# Fitting an antibody to the ribonuclease P protein

A phenylalanine sits among three aspartates in one loop of the ribonuclease P protein component from Actinomycetota, a greasy ring in acidic surroundings. That protein was the target here, and the binder was an antibody Fv. All structures and binding outcomes below were computed predictions, not laboratory measurements.

Target: MSLIGRLHYRRDFDNLRINGKKVKRGFLSVAFNPGDDFSDGVRVAFAIGRSVGGAVVRNRVKRRLREVFHQMINKQISIPSGDYLIRVFPGAENKSFTCLTQTLEKIVEDLRKDIGSRGY

Starting design: VH: EVQLVESGGGLVQPGGSLRLSCAASGFTFSLYKAHWVRQAPGQGLEWVAYINANNGYTSYADSVKGRFTISADTSKNTAYLQMNSLRAEDTAVYYCARITYLAGPKFYQKAIDYWGQGTLVTVSS VL: DIQMTQSPSSLSASVGDRVTITCRASQSNEYKFAWYQQKPGKAPKLLIYSATNLQSGVPSRFSGSRSGTDFTLTISSLQPEDFATYYCQQNDSDRRTITFGQGTKVEIK

Computed backbone of the complex, before any changes:
């Protein structure tokens, strides 16, 4: 029932990492693939190295970024449906929730611009 | 400007095979997905097949399962439809089609908005 | 799988008339529903997506609506350039297939 799903399979993760459309802003880099043409929704995966912190820190960053996606949906910000790989760089663990939100919203805006009104 | 150009249509005997191509150009986003939709003479539209080349997923209409295979070469921006065991009822204009993303309340919606000119396949004794 | 019944199969109308075309679906899925226009010898053109949203560049005389499993395309004041065949379309997300209606040919008197 969650509007924000998880990306579980190695194959899908690798395909997203290799072939996804990439957008980077500061401490976040996102690779994106559109979902299938028959359904809508967002699936999210994270790539967070130990340079960001220990497991507790990394899980906290994951949880906070998932919450940012949920808030964008609640604000009715139109999010391109598909698969997202969010790569997190050192420094993200120290950012305010507002900073995480602004950064991710700008990345989503960049993706919307690349997709355009008529697509690809 | 996005352009889709189908090729490979022609006359073929029942039981024969034919391979259609759909060359795409002018799109601004390199992720590749394609549909084939056909239209028998004087008849309505029938969706045939879909491919998402980014993850390899394909789907087919029941009428063509086991006989048609959709594929793509993303380096050439080209989709293909291999049609085997052709029947008279496969006679149609075959369109290549692609989606666009359109504004929606929670997510951008997806709809087929790009169509080629079509290529005619005639299956006749 | 999703079954669709589009009606009427054809109609004749005068310029200025209000024209209504209906698709009845076996399942309700307004977000996966679209309307297309096709002129002779041409590929289809997207008119309405998500049942009610007007595609960019389509005249405002076109509109889409839904009541339960009944989806309707309306042309509020028919113009000579609206001579065409119209198709509804719905996705089946579970089977990952697409179904089109049989089409409605609109002829202008």
């Amino acid at each position: 029932m969650s509007l924000i799903g998880r990306l579980h399979y190695r194959r899908d993760f690798d395909n997203l990492r290799i072939n996804g459309k990439k957008v980077k802003r500061g401490f976040l880099s996102v690779a994106f693939n559109p979902g299938d043409d028959f359904s809508d929704g967002v699936r999210v995966a994270f790539a967070i190295g130990r340079s960001v912190g220990g497991a507790v820190v990394r899980n906290r960053v994951k949880r906070r970024l998932r919450e940012v996606f949920h808030q964008m949906i609640n604000k009715q910000i139109s999010i391109p449906s598909g698969d997202y790989l969010i790569r997190v760089f050192p420094g993200a663990e120290n950012k305010s929730f507002t900073c995480l939100t602004q950064t991710l919203e700008k990345i989503v805006e960049d993706l919307r611009k690349d997709i355009g009104s008529r697509g690809y | 400007e996005v352009q889709l150009v189908e090729s490979g249509g022609g006359l073929v005997q029942p039981g024969g095979s034919l391979r259609l191509s759909c060359a795409a150009s002018g799109f601004t986003f390199s992720l590749y997905k394609a549909h084939w939709v056909r239209q028998a003479p004087g008849q309505g539209l029938e969706w045939v097949a879909y491919i998402n080349a980014n993850n390899g997923y394909t789907s087919y209409a029941d009428s063509v399962k086991g006989r048609f295979t959709i594929s793509a070469d993303t380096s050439k921006n080209t989709a293909y439809l291999q049609m085997n065991s052709l029947r008279a009822e496969d006679t149609a204009v075959y369109y290549c089609a692609r989606i666009t993303y359109l504004a929606g309340p929670k997510f951008y919606q997806k709809a087929i908005d790009y169509w080629g000119q079509g290529t005619l396949v005639t299956v006749s004794s | 799988d999703i079954q669709m019944t589009q009606s009427p199969s054809s109609l004749s109308a005068s310029v200025g008339d209000r024209v209504t075309i209906t698709c009845r679906a076996s399942q309700s899925n307004e977000y996966k529903f679209a309307w297309y226009q096709q002129k002779p010898g041409k590929a289809p053109k997207l008119l309405i997506y998500s049942a009610t949203n007007l595609q960019s560049g389509v005249p405002s005389r076109f509109s889409g609506s839904r009541s339960g499993t009944d989806f309707t395309l309306t042309i509020s004041s028919l113009q000579p350039e609206d001579f065409a065949t119209y198709y509804c379309q719905q996705n089946d997300s579970d089977r990952r297939t697409i179904t089109f209606g049989q089409g409605t040919k609109v002829e202008i008197k």

Antibody residues carry H: or L: for the heavy or light chain and are numbered sequentially along each. Target residues have no prefix. Each trial was compared with the parent, the best design up to that point.

## Trial 1: H:Thr28Asn + H:Lys106Arg + L:Asn91Thr

Together, H:Thr28Asn + H:Lys106Arg + L:Asn91Thr scored above the starting design and became the parent. The start had no reliable placement on the target, so there were no old contacts to compare. Now H:Asn28 in CDR-H1 lay against Arg118, L:Thr91 in CDR-L3 met the Phe38 ring, and H:Arg106 in CDR-H3 brushed Ile73, Ile79 and nearby residues. No single replacement could be credited.

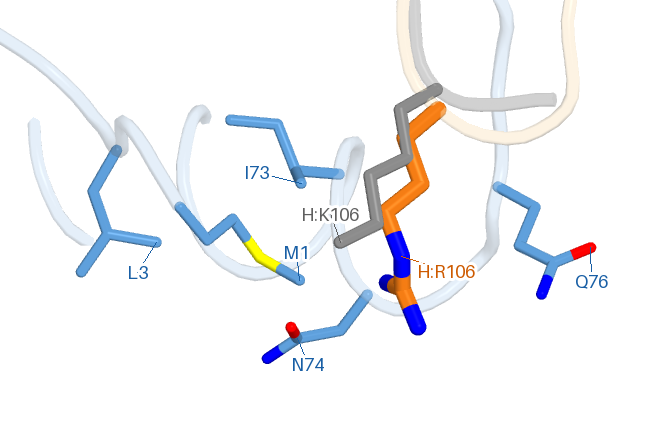
H:Lys106Arg near Ile73 and Gln76, with the old side chain gray, the new one orange and target residues blue. Here and below, any dashes link polar atoms that lie close in one sampled model; a bond that most other predictions lack is treated as absent in the text.

## Trial 2: H:Leu31Ile + H:Tyr101Gln + H:Tyr108Gly + L:Gln55Ala

The set H:Leu31Ile + H:Tyr101Gln + H:Tyr108Gly + L:Gln55Ala scored far above the parent and was carried forward. In CDR-H1, H:Ile31 nestled against Asn19, Asn33 and Pro34, where leucine had found no lasting partner. L:55 in CDR-L2 made no stable contact either way.

In CDR-H3, H:Tyr101 had rested on Pro34, Ile115 and Tyr120. Glutamine kept Tyr120, reached Pro80 and hydrogen-bonded to the Ser81 backbone. H:Gly108 gave up tyrosine's packing on Ser78, Pro80 and Arg112, kept the bond to Ser81 and added a backbone pairing with Ile79. Shedding two rings may have let the loop settle, outweighing the loss of H:Lys33's salt bridge to Asp37.

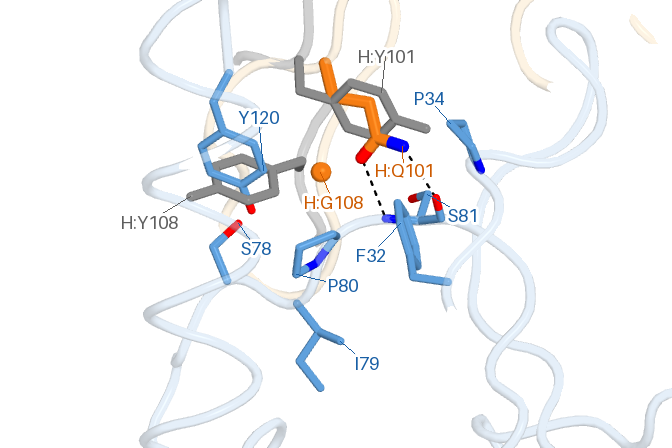
H:Tyr101Gln and H:Tyr108Gly beside Ile79, Pro80, Ser81 and Tyr120.

## Trial 3: H:Asn54Gln + H:Pro105Leu + H:Lys110Phe

With H:Asn54Gln + H:Pro105Leu + H:Lys110Phe, the design scored far below the parent and had no dependable pose. H:Asn54 in CDR-H2 had hydrogen-bonded to Arg11 and Asp12, while H:Pro105 in CDR-H3 only grazed Gln76. H:Lys110, in the same loop, had bonded to the backbone of Pro34, Asp36 and Ser39. A phenyl ring cannot donate those bonds or complement an acidic loop, making it a plausible but unproven culprit.

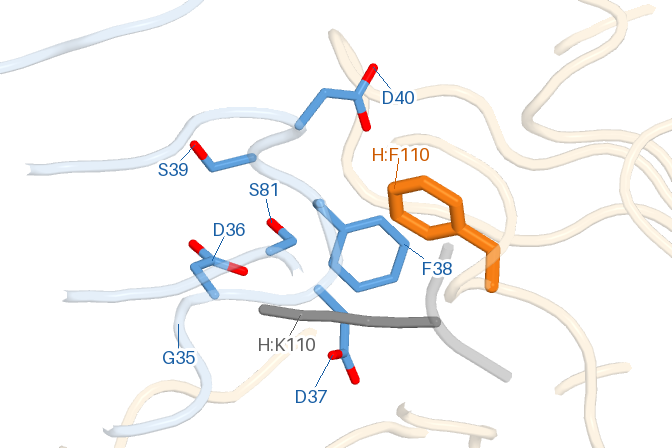
H:Lys110Phe beside Asp36, Asp37, Phe38 and Ser39.

## Trial 4: H:Ile31Phe + H:Gln101Leu + H:Ala103Pro + L:Thr52Ser

H:Ile31Phe + H:Gln101Leu + H:Ala103Pro + L:Thr52Ser also scored far below the parent. H:Phe31 lost Pro34. H:Leu101 picked up Ile115 but, lacking an amide, dropped the bond to Ser81. In CDR-H3, H:Pro103 leaned on Gly116 where alanine had skimmed Ser78 and Tyr120, and L:52 in CDR-L2 stayed uninvolved. The H:Gly108 pairing with Ile79 disappeared too, suggesting that new packing did not repay the disturbed hydrogen bonds.

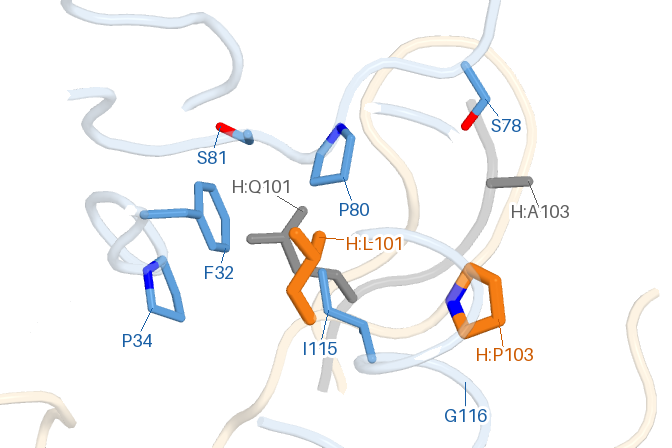
H:Gln101Leu and H:Ala103Pro near Pro80, Ser81, Ile115 and Gly116.

## Trial 5: H:Gly26Asp + H:Pro105Arg + H:Gly108Glu + L:Ile98Asn

The combination H:Gly26Asp + H:Pro105Arg + H:Gly108Glu + L:Ile98Asn scored well below the parent. H:Glu108 lost both of glycine's backbone bonds and merely brushed Asp40, a like charge. H:Arg105, like proline, made only glancing contact. H:26 in CDR-H1 still had no partner, and L:98 in CDR-L3 still grazed Phe38. H:Gly104 and H:Arg106 lost their bonds to Ser78 and Ile79, which probably mattered more than regaining the Asp37 salt bridge.

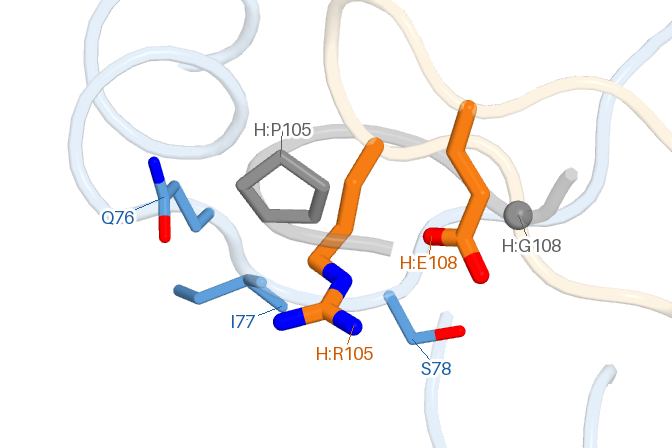
H:Gly108Glu and H:Pro105Arg with Gln76, Ile77 and Ser78, the old binder laid onto the new pose.

## Trial 6: H:Tyr50Phe + H:Phe107Ile + H:Tyr114Arg + L:Arg96Asp

Scoring far below the parent, H:Tyr50Phe + H:Phe107Ile + H:Tyr114Arg + L:Arg96Asp yielded no trustworthy complex. H:Tyr50 in CDR-H2 had hydrogen-bonded to Asp36, and L:Arg96 in CDR-L3 had formed a salt bridge with it. The replacements removed the hydroxyl and reversed the charge. In CDR-H3, H:Phe107 had covered Leu3, Gly41, Val42 and Ile73, and H:Tyr114 had lain on Arg118. Any of these changes could have hurt.

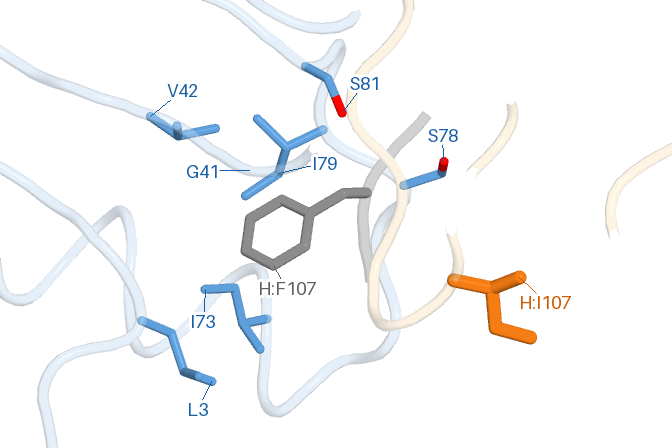
H:Phe107Ile near Leu3, Gly41, Val42 and Ile73, the variant laid onto the earlier design's pose.

## Trial 7: H:Arg98Trp + H:Gly104Tyr + H:Tyr114Gln + L:Ile98Thr

H:Arg98Trp + H:Gly104Tyr + H:Tyr114Gln + L:Ile98Thr scored far below the parent and could not be placed with confidence. H:Gly104 had bonded to Ser78 through its backbone, H:Tyr114 had met Arg118, and L:Ile98 had skimmed Phe38. H:Arg98, at the base of CDR-H3, had no regular target partner. Two bulky rings may have reshaped that loop, though the contacts could not establish this.

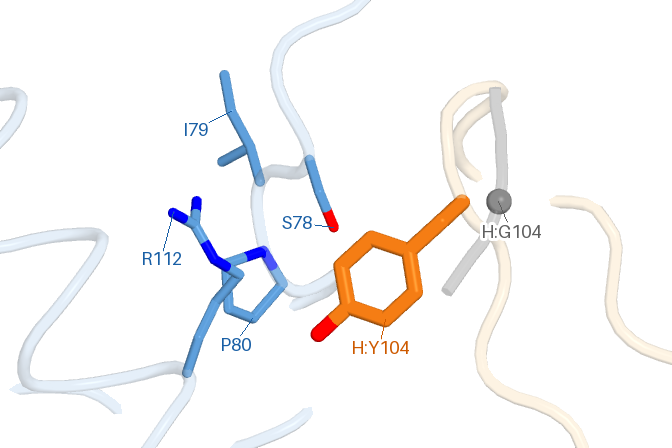
H:Gly104Tyr near Ser78, Ile79, Pro80 and Arg112.

## Trial 8: H:Ile99Leu

On its own, H:Ile99Leu scored above the parent and took its place. Both side chains, early in CDR-H3, packed against Asp37, and the gains appeared elsewhere. H:His35 met Phe38, H:Tyr50 bonded to the Asp37 backbone, and H:Asn52 bonded to Asp36. Moving the branch point one carbon outward may have let the acidic loop sit more snugly.

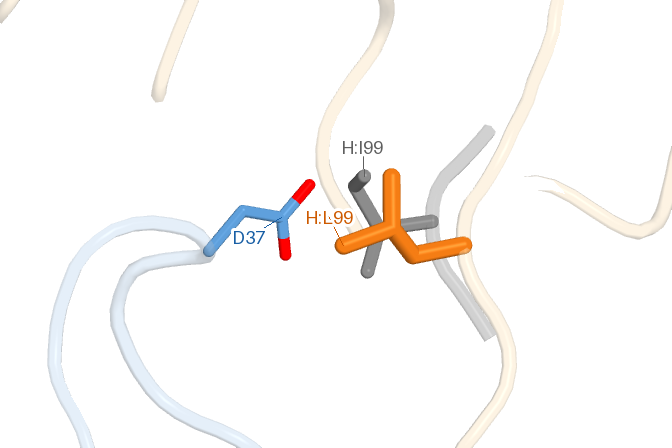
H:Ile99Leu beside Asp37.

## Trial 9: H:Ser30Lys + H:Phe107Leu + L:Thr91Val + L:Ser93His

The variant H:Ser30Lys + H:Phe107Leu + L:Thr91Val + L:Ser93His scored far below the parent. In CDR-H1, H:Lys30 lost serine's backbone bond to Asn15 and just brushed Pro34. The smaller H:Leu107 kept Leu3 but lost Gly41. In CDR-L3, L:Val91 preserved the Phe38 contact, while L:His93 traded a bond to that residue's backbone for packing. The antibody shifted and H:His35 left Phe38, so the damage seemed widely spread.

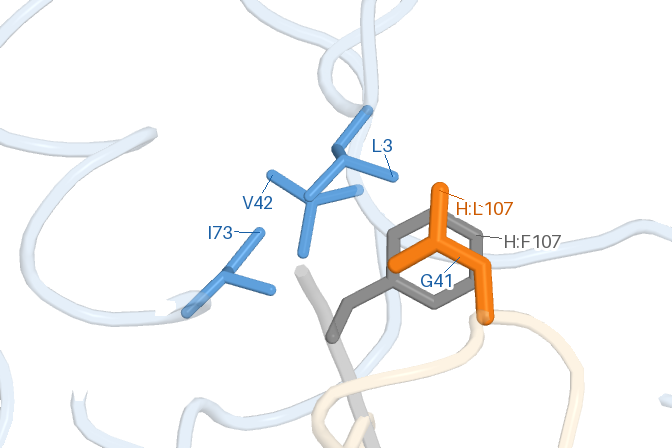
H:Phe107Leu near Leu3, Gly41, Val42 and Ile73, the old binder laid onto the new pose.

## Trial 10: H:Ser30Leu + H:Gly104Leu + H:Tyr114Arg + L:Ser56Thr

H:Ser30Leu + H:Gly104Leu + H:Tyr114Arg + L:Ser56Thr scored a long way below the parent. H:Leu104 kept the Ser78 bond, paired with Ile79 and reached the hydrophobic patch around Leu3, Val42 and Ile73. But H:Leu30 lost Asn15, and the light touches of H:114 on Ile115 and of L:56, in CDR-L2, on Arg118 vanished. The pose moved, stripping CDR-H1 contacts from Asn33 through Gly35. The local gain apparently could not cover those losses.

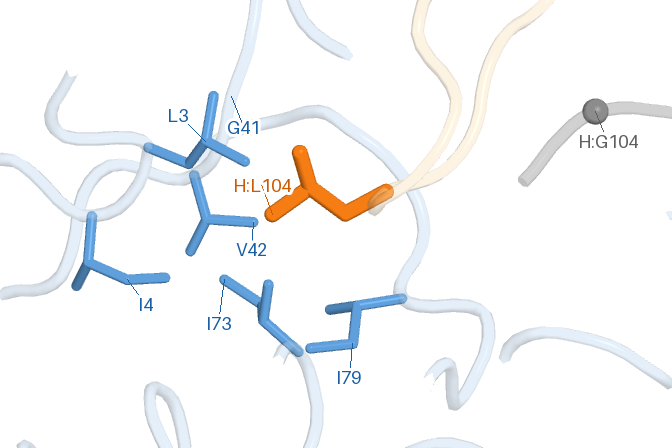
H:Gly104Leu near Leu3, Val42, Ile73 and Ile79, the old binder laid onto the new pose.

## Trial 11: H:His35Lys + H:Asn54Lys + H:Gln101Tyr + L:Ser56Glu

Next, H:His35Lys + H:Asn54Lys + H:Gln101Tyr + L:Ser56Glu scored far below the parent, leaving no credible pose. H:His35 in CDR-H1 had bonded to Asp37, H:Asn54 to Asp12 and Asn15, and H:Gln101 to Ser81, while L:Ser56 had only grazed Arg118. Lysines might seem suited to those aspartates, but their length may have spoiled the geometry that shorter side chains provided.

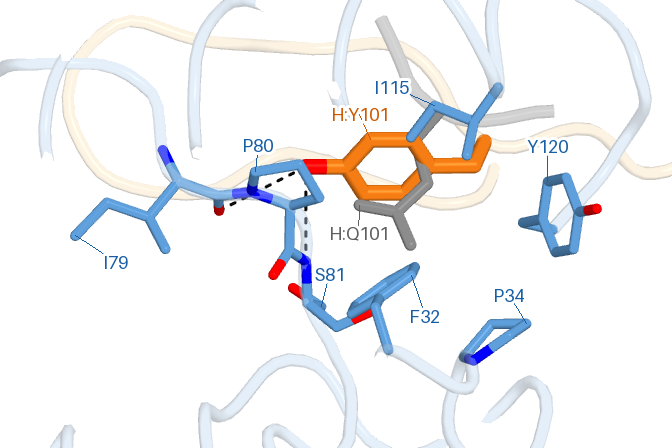
H:Gln101Tyr near Pro34, Pro80, Ser81 and Tyr120.

## Trial 12: H:Gly108Tyr

The single replacement H:Gly108Tyr scored far below the parent. Tyrosine kept both of glycine's backbone bonds and added packing on Ser78, Ile79, Pro80, Arg112 and Ile115. Farther away, H:Ser30 lost Asn15, H:Ile31 lost Asn33 and H:Asn52 lost Asp36. The ring probably found room at the expense of the other loops. This reversal suggested that glycine had contributed to the gain in trial 2.

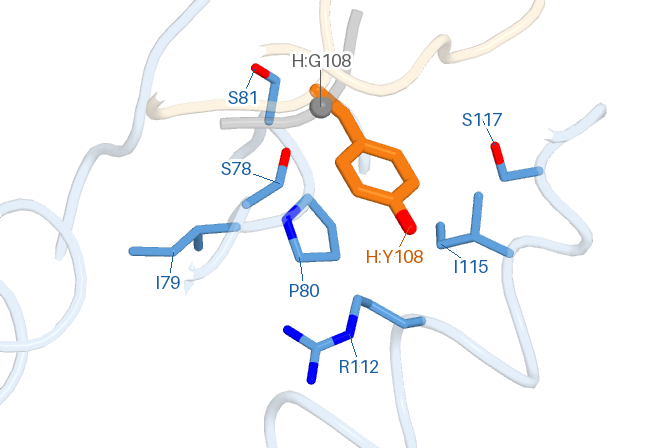
H:Gly108Tyr near Ser78, Pro80, Arg112 and Ile115.

## Trial 13: H:Gly108Phe

H:Gly108Phe likewise scored far below the parent. The backbone bonds at H:108 gave way to faint contact with Asp40 and Ser81. The antibody moved, and H:Arg106 lost Ile73 and its pairing with Ile79. Tyrosine's hydroxyl was therefore unlikely to have been the problem, and bulk or the loss of glycine's flexibility fitted both results.

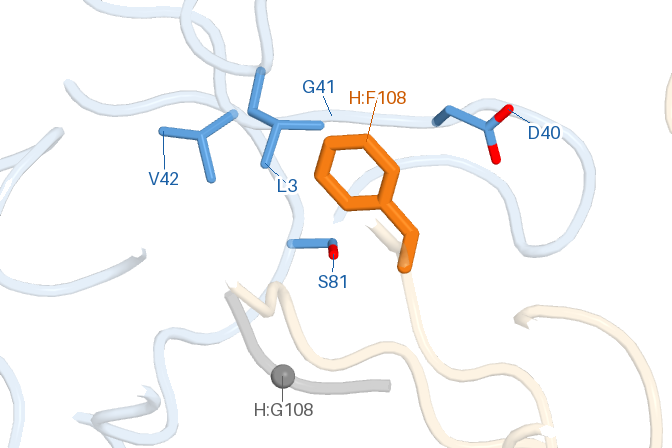
H:Gly108Phe near Asp40 and Ser81, the old binder laid onto the new pose.

## Trial 14: H:Ile31Arg + H:Thr100Val + H:Gly108Leu + L:Ser93Leu

H:Ile31Arg + H:Thr100Val + H:Gly108Leu + L:Ser93Leu scored well below the parent. H:Arg31 replaced isoleucine's close packing with scattered light contacts, H:Val100 in CDR-H3 lost a slight touch on Gly116, and L:Leu93 swapped the Phe38 backbone bond for packing. H:Leu108 kept its backbone bonds and met Ser78 and Pro80. Yet the pose shifted and bonds to Asp12 and Asn15 broke, echoing trial 12 without isolating a cause.

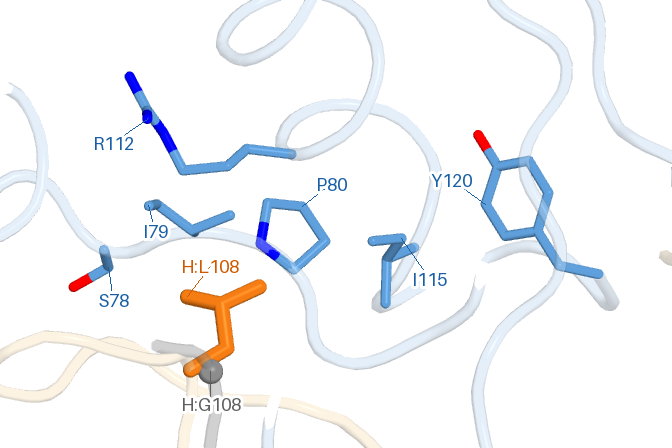
H:Gly108Leu near Ser78, Ile79 and Pro80.

## The resulting design

The best design came from trial 8 and scored far above the start, with moderate confidence in its predicted interface. It carried H:Thr28Asn + H:Leu31Ile + H:Ile99Leu + H:Tyr101Gln + H:Lys106Arg + H:Tyr108Gly + L:Gln55Ala + L:Asn91Thr.

Final design: VH: EVQLVESGGGLVQPGGSLRLSCAASGFNFSIYKAHWVRQAPGQGLEWVAYINANNGYTSYADSVKGRFTISADTSKNTAYLQMNSLRAEDTAVYYCARLTQLAGPRFGQKAIDYWGQGTLVTVSS VL: DIQMTQSPSSLSASVGDRVTITCRASQSNEYKFAWYQQKPGKAPKLLIYSATNLASGVPSRFSGSRSGTDFTLTISSLQPEDFATYYCQQTDSDRRTITFGQGTKVEIK

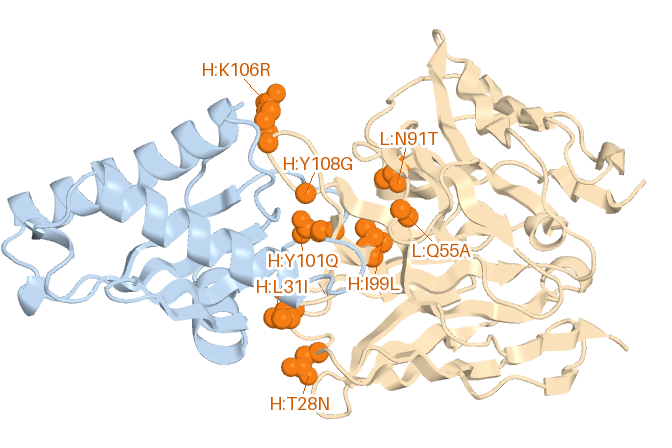
The whole final complex, with the target pale blue, the binder pale orange and side chains that differ from the start as orange spheres.

## What this target wants

Around the acidic loop, the predictions favored hydrogen-bond donors and positive charge: H:His35, H:Tyr50, H:Asn52, H:Lys110 and L:Arg96 at Asp36 and Asp37, and L:Lys32 at Asp40. Leucine beat isoleucine at H:99, and L:Thr91 and L:Ile98 helped enclose Phe38.

Along Ser78 to Ser81, they favored backbone bonding from CDR-H3, with glycine at H:108 and glutamine's amide at H:101. H:Phe107 supplied a ring for Leu3, H:Ile31 a compact hydrophobe for Pro34, and H:Ser30 and H:Asn54 small polar residues near Asn15.

The clearest thing to avoid was an aromatic ring at H:108. More tentatively, since these replacements came in groups, the predictions disfavored enlarging H:Gly104, reversing the charge facing Asp36, and exchanging hydrogen bonds for extra packing.